Biochemist: The target is a HIT family protein from the Patescibacteria group: MSLKIKRLTDKLEEVEDCIFCKIASGEIPCYKIWEDENYLAFLDIKPVAEGHTLVIPKKHYRWVWDLPRRQPVGGQGGPNYSEYWEKVREVKNLLDKKFHPEWVEIKVIGIDVPHAHIHLIPHCQIKAVAD

The starting binder is a nanobody, numbered sequentially along its chain: EVQLVESGGGLVQPGRSLTLSCAASGFSISGSLAGWYRQAPGKQRELVAAILRSLPQYADSVKGRFTISRDNAKNSIYLQMNSLRPEDTALYYCAIIPRADSPGGPGYGYVYWGQGTQVTVSS

Predicted structure:
Amino acid sequence: MSLKIKRLTDKLEEVEDCIFCKIASGEIPCYKIWEDENYLAFLDIKPVAEGHTLVIPKKHYRWVWDLPRRQPVGGQGGPNYSEYWEKVREVKNLLDKKFHPEWVEIKVIGIDVPHAHIHLIPHCQIKAVAD
Amino acid sequence: EVQLVESGGGLVQPGRSLTLSCAASGFSISGSLAGWYRQAPGKQRELVAAILRSLPQYADSVKGRFTISRDNAKNSIYLQMNSLRPEDTALYYCAIIPRADSPGGPGYGYVYWGQGTQVTVSS
């Protein structure tokens, strides 16, 4: 009997099962950091550090790389690849103000949830006098 | 088996208070994201309040009047509703997303819903 191995991404690409689409629509709760017409930033429920934030397009794209190019003048907007990265920087600035980290890690992983997301992980200083 | 049971609803006069409870069984709420939603007749369900660990967040319509809290030892989430208004009349649901690696949790991508508890605010 052959072992059947199903790619994780094949199962998790369906929009109706996507928890991030449900979070973006407001169907299920999130701890919101920031939002605009096309993007949402919210706290990760499995954080690796305090303030671990996910930035997503509200529209479903499987991968960060799937966001389209910016349209020429006169084109109608939706989220686009370069705008998404500018919004990630804006969210990073909010995290600086809120958490005062020494530095912020950025990751694009994308395996666990089949919806484009970029991780921002604040790394805070160790207290100099905490003894 | 997994259950969320809301309680504490009722009929109250404007200006009064109620406390809603959501008791979870079959999984741990520790580290979860929890929220209270409400749905009035003919309207879409809306988020009222959410809490991640100890960090609460509220809809603008309830800020300053409602307080969400959690008690991990009792495996329960609460909504304290003060200064109730007729527009707060709705069926209130709790929703919990367990931490992906929590004991008894189904993993990331699941949300558990309670059956709802009715709150009616009228003179």

Where does it sit?

Structural biologist: On a site made mostly of loops. The target offers hydrophobic side chains such as Ile19, Phe20, Ile28, Pro29, Tyr31 and Ile45, along with charged ones such as Lys46 and Asp112. Every structure here, and every gain, loss or lack of change, is computed rather than measured.

Biochemist: Each design builds on the running best, initially the starting nanobody. What does isoleucine in place of Leu33, in CDR1, do?

Structural biologist: Predicted binding is reduced. Leucine rests against the target's Pro29, Cys30 and Ile45, whereas the isoleucine design has no reliable placement. Branching nearer the backbone may fit this spot poorly.

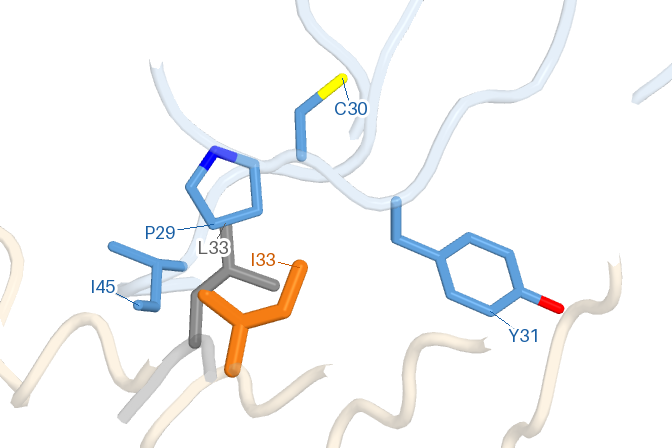
Isoleucine (orange) in place of Leu33 (gray), with target Pro29, Cys30, Tyr31 and Ile45 in blue. The close-ups each come from a single predicted structure, whose polar contacts are dashed; the text counts only contacts that most of the models share.

Biochemist: And glutamate in place of Gln57, in CDR2?

Structural biologist: It ranks worse. Glutamine lies against target Tyr31 and Lys32 and hydrogen-bonds to the Lys32 backbone. The new pose is uncertain, but glutamate lacks the amide donor that this bond probably needs.

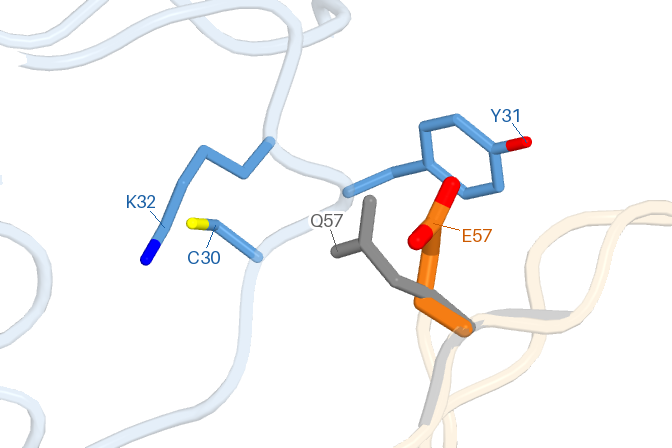
Glutamate in place of Gln57, overlaid on the earlier pose beside target Tyr31 and Lys32.

Biochemist: What about isoleucine in place of Val111, in CDR3?

Structural biologist: That underperforms in silico. Valine contacts target Ile28, and with isoleucine the complex is not confidently modelled. There may be little room for another carbon.

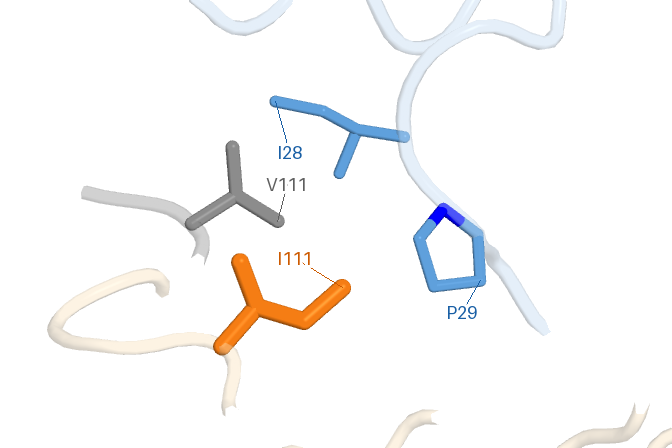
Isoleucine in place of Val111, with target Ile28 and Pro29.

Biochemist: Phenylalanine in place of Ile97, also in CDR3?

Structural biologist: It is predicted to be harmful. Ile97 also meets target Ile28. No dependable pose emerges with phenylalanine, whose rigid ring is perhaps too bulky there.

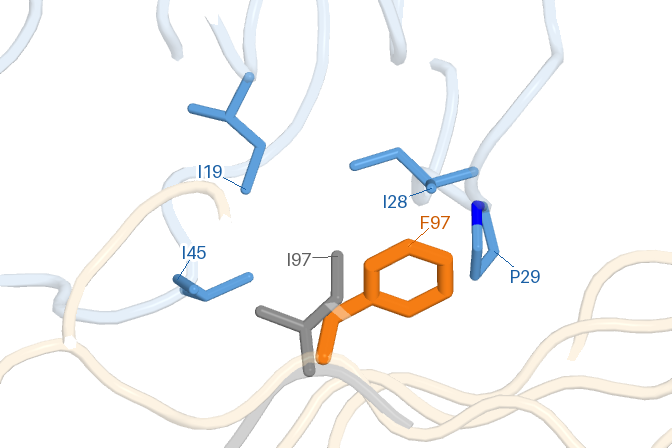
Phenylalanine in place of Ile97, overlaid on the earlier pose near target Ile19, Ile28 and Ile45.

Biochemist: How does methionine in place of Tyr108 fare?

Structural biologist: It ranks worse. This CDR3 tyrosine covers the target's Ile19, Phe20, Ile45 and Val113. Methionine's contacts are uncertain, but a thin, flexible chain probably covers that hydrophobic patch less well than a ring.

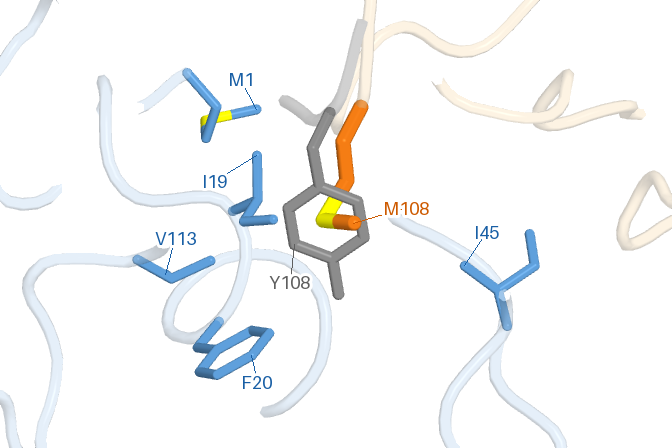
Methionine in place of Tyr108, with target Ile19, Phe20, Ile45 and Val113.

Biochemist: And tryptophan in place of Leu33?

Structural biologist: Predicted binding is reduced. Leucine's fit against target Pro29, Cys30 and Ile45 gives way to an unsettled pose. Together with the isoleucine result, that suggests shape matters here beyond hydrophobicity.

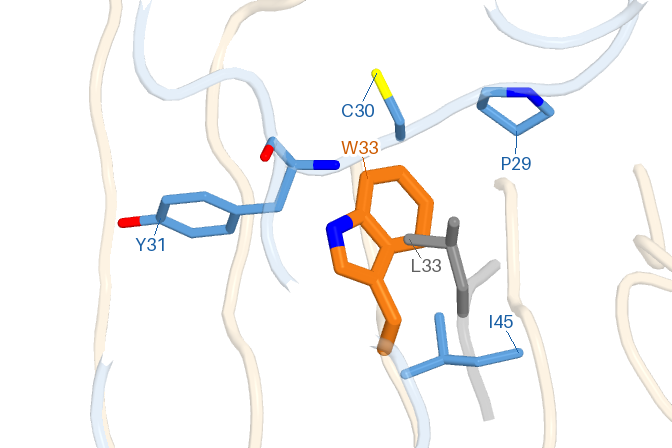
Tryptophan in place of Leu33, with target Pro29, Cys30 and Ile45.

Biochemist: What about tryptophan in place of Gln57?

Structural biologist: It underperforms in silico. The design cannot be placed with confidence. Like glutamate, tryptophan may be unable to reproduce glutamine's hydrogen bond to the target's Lys32 backbone.

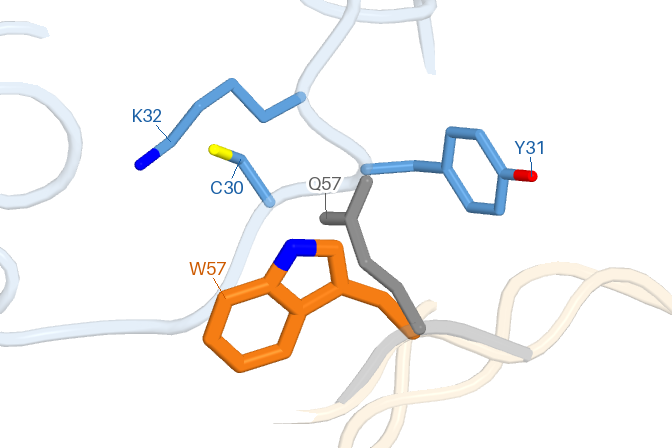
Tryptophan in place of Gln57, overlaid on the earlier pose beside target Tyr31 and Lys32.

Biochemist: Phenylalanine in place of Leu55, in CDR2?

Structural biologist: That ranks worse. Leucine leans on target Tyr31. Two aromatic rings could stack in principle, but no trustworthy pose supports that here, and the cause is unclear.

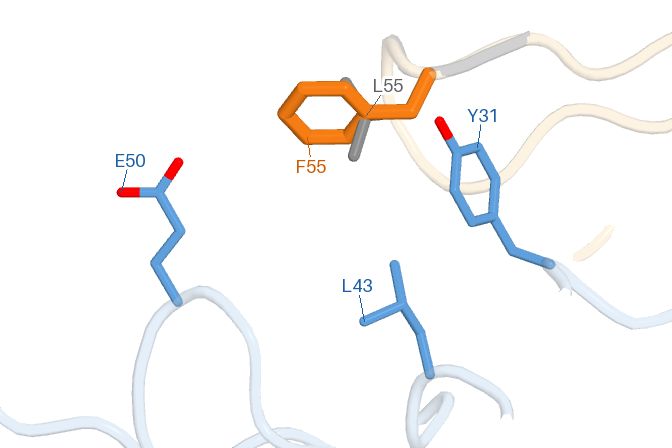
Phenylalanine in place of Leu55, overlaid on the earlier pose near target Tyr31 and Leu43.

Biochemist: And tyrosine in place of Ala100, in CDR3?

Structural biologist: It is predicted to be harmful, so the starting nanobody remains the running best. Alanine only grazes target Lys46. The tyrosine design has no clear placement, possibly because the ring disturbs the loop.

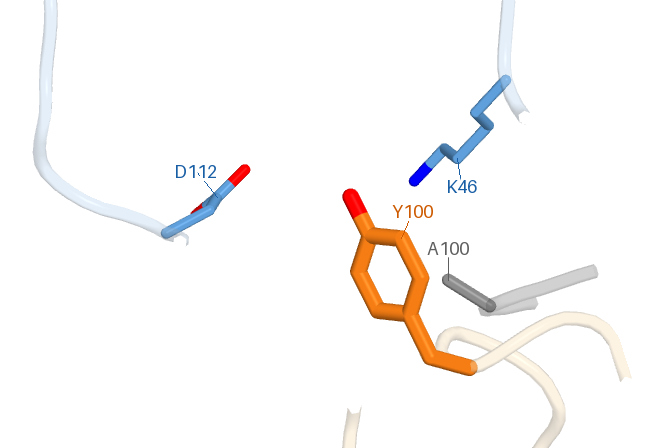
Tyrosine in place of Ala100, with target Lys46 and Asp112.

Biochemist: What does aspartate in place of Tyr110 do?

Structural biologist: Predicted binding is greatly improved, and this becomes the running best. Neither residue at this CDR3 position keeps a consistent contact with the target, so the effect looks indirect. Elsewhere, binder Leu47 now meets target Pro29, binder Arg99 meets target Ile45, and binder Tyr108 meets target Asp44. The smaller, charged residue may let the loop settle differently.

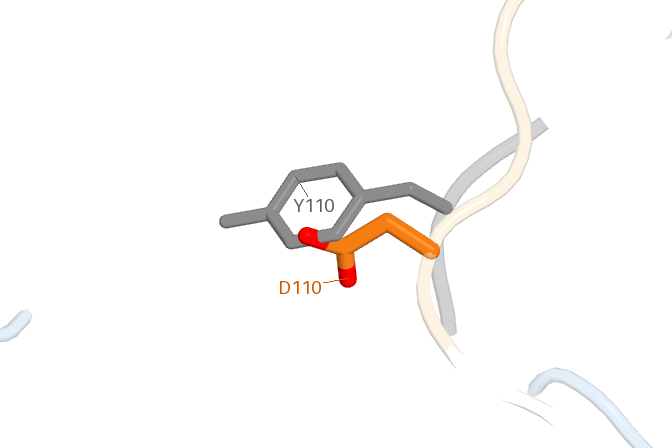
Aspartate in place of Tyr110, with no target residue near enough to draw.

Biochemist: With Asp110 carried forward, what about alanine in place of Gly109?

Structural biologist: Predicted binding is essentially unchanged, and glycine stays. Both residues just brush target Ile19. Binder Arg99 loses its contact with target Ile45, at no evident cost.

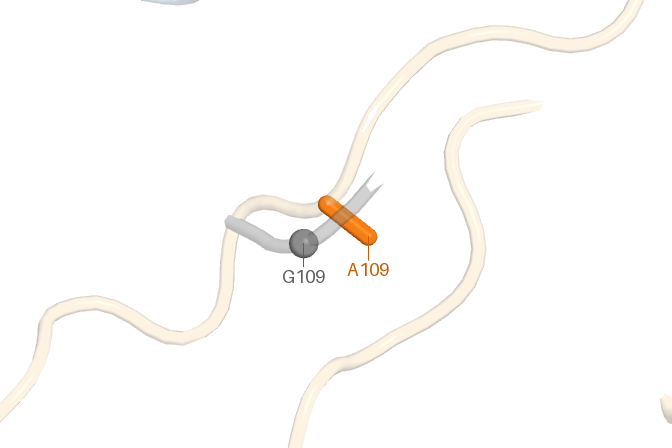
Alanine in place of Gly109, with no target residue near enough to draw.

Biochemist: And tryptophan in place of Leu33 on this background?

Structural biologist: It ranks far worse. Leucine still sits against target Pro29, Cys30 and Ile45, and tryptophan again leaves the pose uncertain. The change in CDR3 apparently makes no room for it.

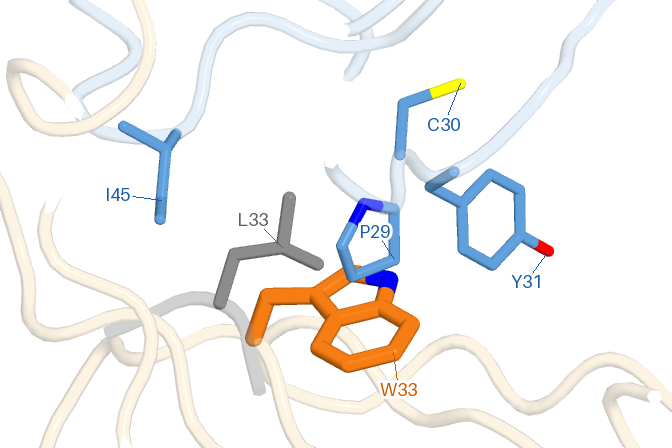
Tryptophan in place of Leu33, with target Pro29, Cys30, Tyr31 and Ile45.

Biochemist: Phenylalanine in place of Gly107, in CDR3?

Structural biologist: Predicted binding is sharply reduced. The glycine backbone hydrogen-bonds to target Asp44, while phenylalanine yields no convincing arrangement. The loop may need glycine's small size or backbone freedom to approach so closely.

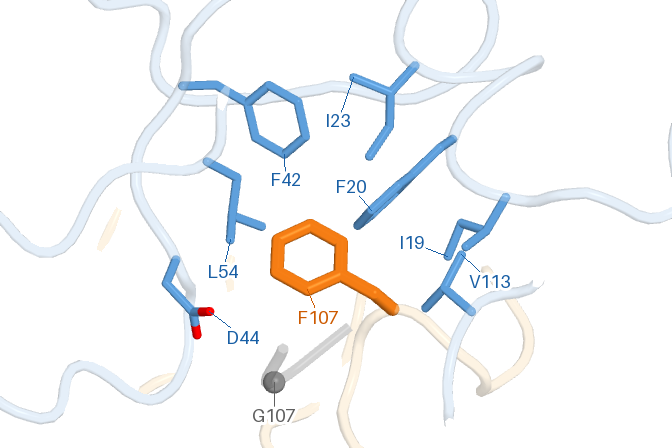
Phenylalanine in place of Gly107, overlaid on the earlier pose among target Phe20, Phe42, Asp44 and Leu54.

Biochemist: How about glycine in place of Arg99?

Structural biologist: It underperforms in silico. This CDR3 arginine lies along target Ile45 and Lys46, whereas glycine holds no lasting contact. Binder Gln57 also stops packing against target Lys32. Arginine's long chain seems to supply useful surface, even beside a lysine.

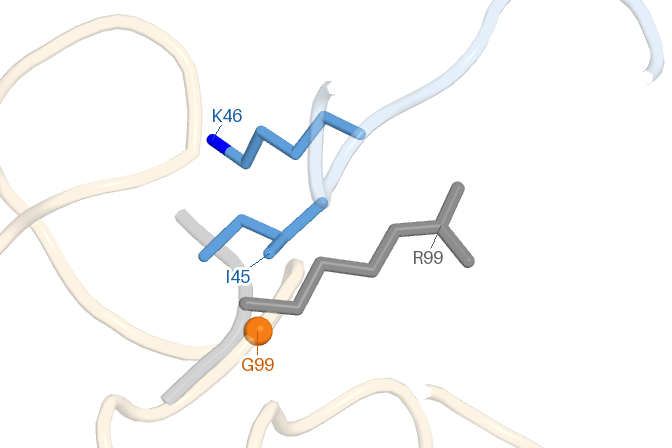
Glycine in place of Arg99, with target Ile45 and Lys46.

Biochemist: Glutamate in place of Pro103?

Structural biologist: It is predicted to be harmless but brings no gain, so proline stays. Proline skims target Lys46 and Asp112, and glutamate skims only Lys46. Opposite charges probably add little when they meet so loosely.

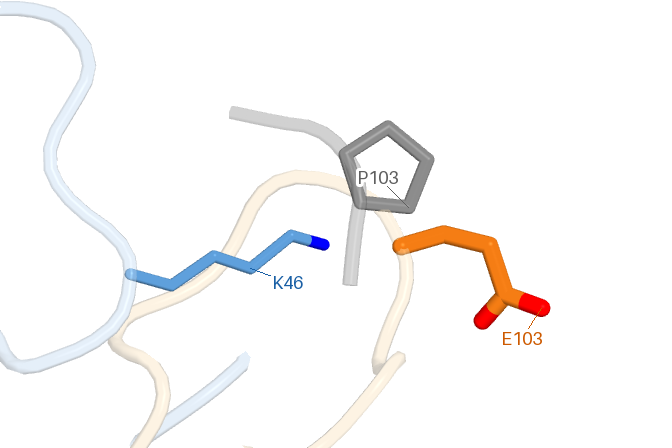
Glutamate in place of Pro103, with target Lys46.

Biochemist: And aspartate in place of Gly104?

Structural biologist: That outperforms in silico and becomes the running best. Glycine hardly reaches target Ile109, while aspartate packs against it. The gain may come from filling space along this part of CDR3; whether the charge matters is unclear.

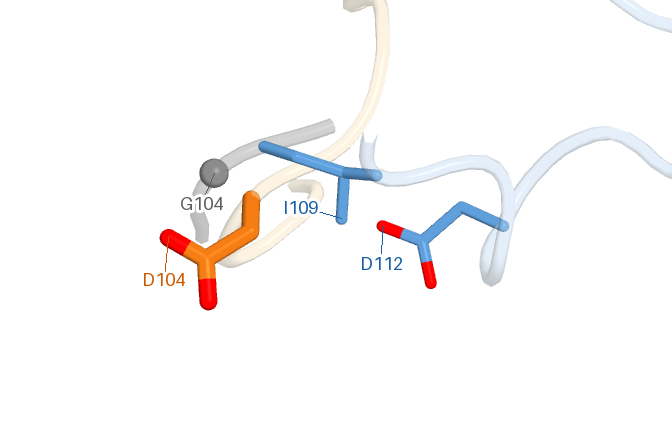
Aspartate in place of Gly104, with target Ile109 and Asp112.

Biochemist: Keeping Asp104 and Asp110, what does threonine in place of Pro106 do?

Structural biologist: It ranks better and is carried forward. Proline contacts the target's Phe20, Leu54, Val113, His117 and His119. Threonine keeps only Leu54 of those, but adds a backbone-to-backbone hydrogen bond with target Ile45. It also rests against target Asp112, hydrogen-bonding to it through both backbone and side chain.

Nearby, binder Ser102 trades a backbone hydrogen bond to target Lys46 for contact with Asp112. Binder Pro103 meets target Ile111, and binder Asp104 hydrogen-bonds to the target's Gly110 backbone. Proline has neither a backbone NH nor a hydroxyl, so gaining both plausibly outweighs the lost packing.

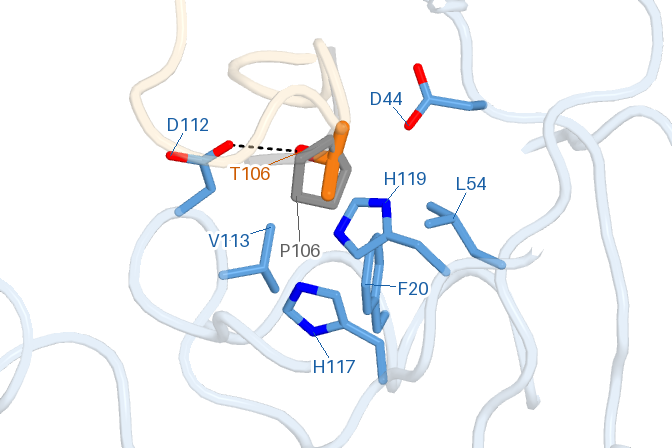
Threonine in place of Pro106, with target Phe20, Leu54, Asp112 and His119.

Biochemist: What about glutamate in place of Ala50, in CDR2?

Structural biologist: It is predicted to be very harmful. Alanine lightly touches target Pro29 and Cys30. Glutamate reaches target Tyr31, but the binder's framework Tyr37 loses its hydrogen bond to the target's Gly26 backbone and its contact with target Glu27. Binder Gln57 also loses packing against target Lys32. A longer, charged side chain probably displaces this side of the interface.

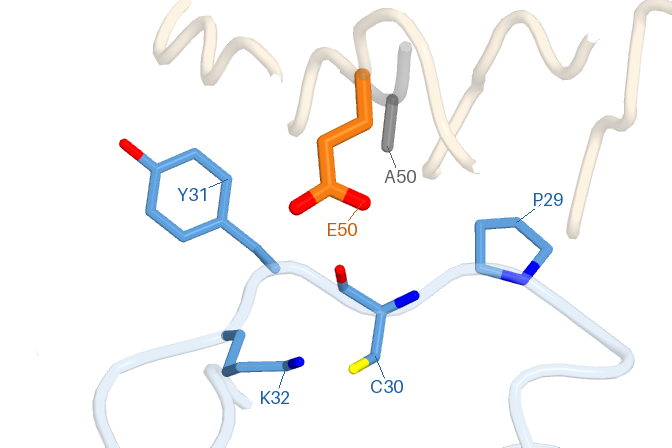
Glutamate in place of Ala50, with target Pro29, Cys30, Tyr31 and Lys32.

Biochemist: Which design is best overall?

Structural biologist: The one with aspartate in place of Tyr110, aspartate in place of Gly104 and threonine in place of Pro106. It ranks far better than the start, although its predicted interface is only moderately confident.

Its sequence is: EVQLVESGGGLVQPGRSLTLSCAASGFSISGSLAGWYRQAPGKQRELVAAILRSLPQYADSVKGRFTISRDNAKNSIYLQMNSLRPEDTALYYCAIIPRADSPDGTGYGDVYWGQGTQVTVSS

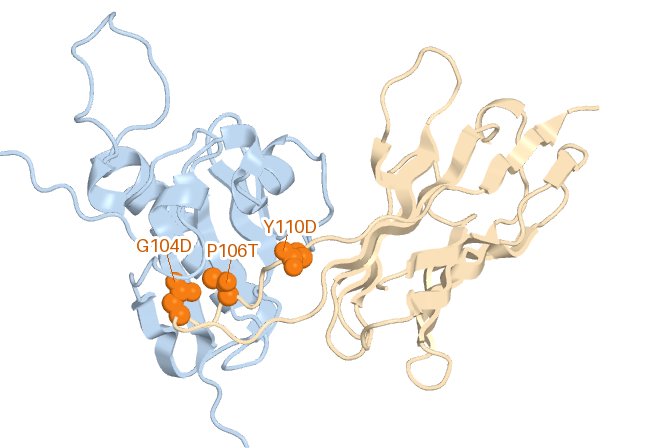
The final complex, with the target pale blue, the binder pale orange and side chains that differ from the start as orange spheres.

Biochemist: So what does this target want from a binder?

Structural biologist: The predictions favor keeping the binder's aliphatic contacts as they are: Leu33 on target Cys30 and Ile45, Leu55 on target Tyr31, and Ile97 and Val111 on target Ile28. They also favor aromatic Tyr108 over the target's Ile19 and Phe20, the amide of Gln57 at the target's Lys32 backbone, and long Arg99 along target Ile45 and Lys46. Binder Tyr37 and Leu52 make broad contacts, and binder Asp101 forms a salt bridge with target Lys46, though no design varies those three.

In CDR3, they favor aspartate at 110, apparently acting indirectly, and short polar residues at 104 and 106 that hydrogen-bond to the target loop from Gly110 to Asp112. One caveat is that binder Asp104 lies near the like charge of target Asp112.

They disfavor enlarging or reshaping the aliphatic contacts, putting aromatic rings in place of the binder's Ala100 or Gly107, and putting glutamate in place of its Ala50 or Gln57.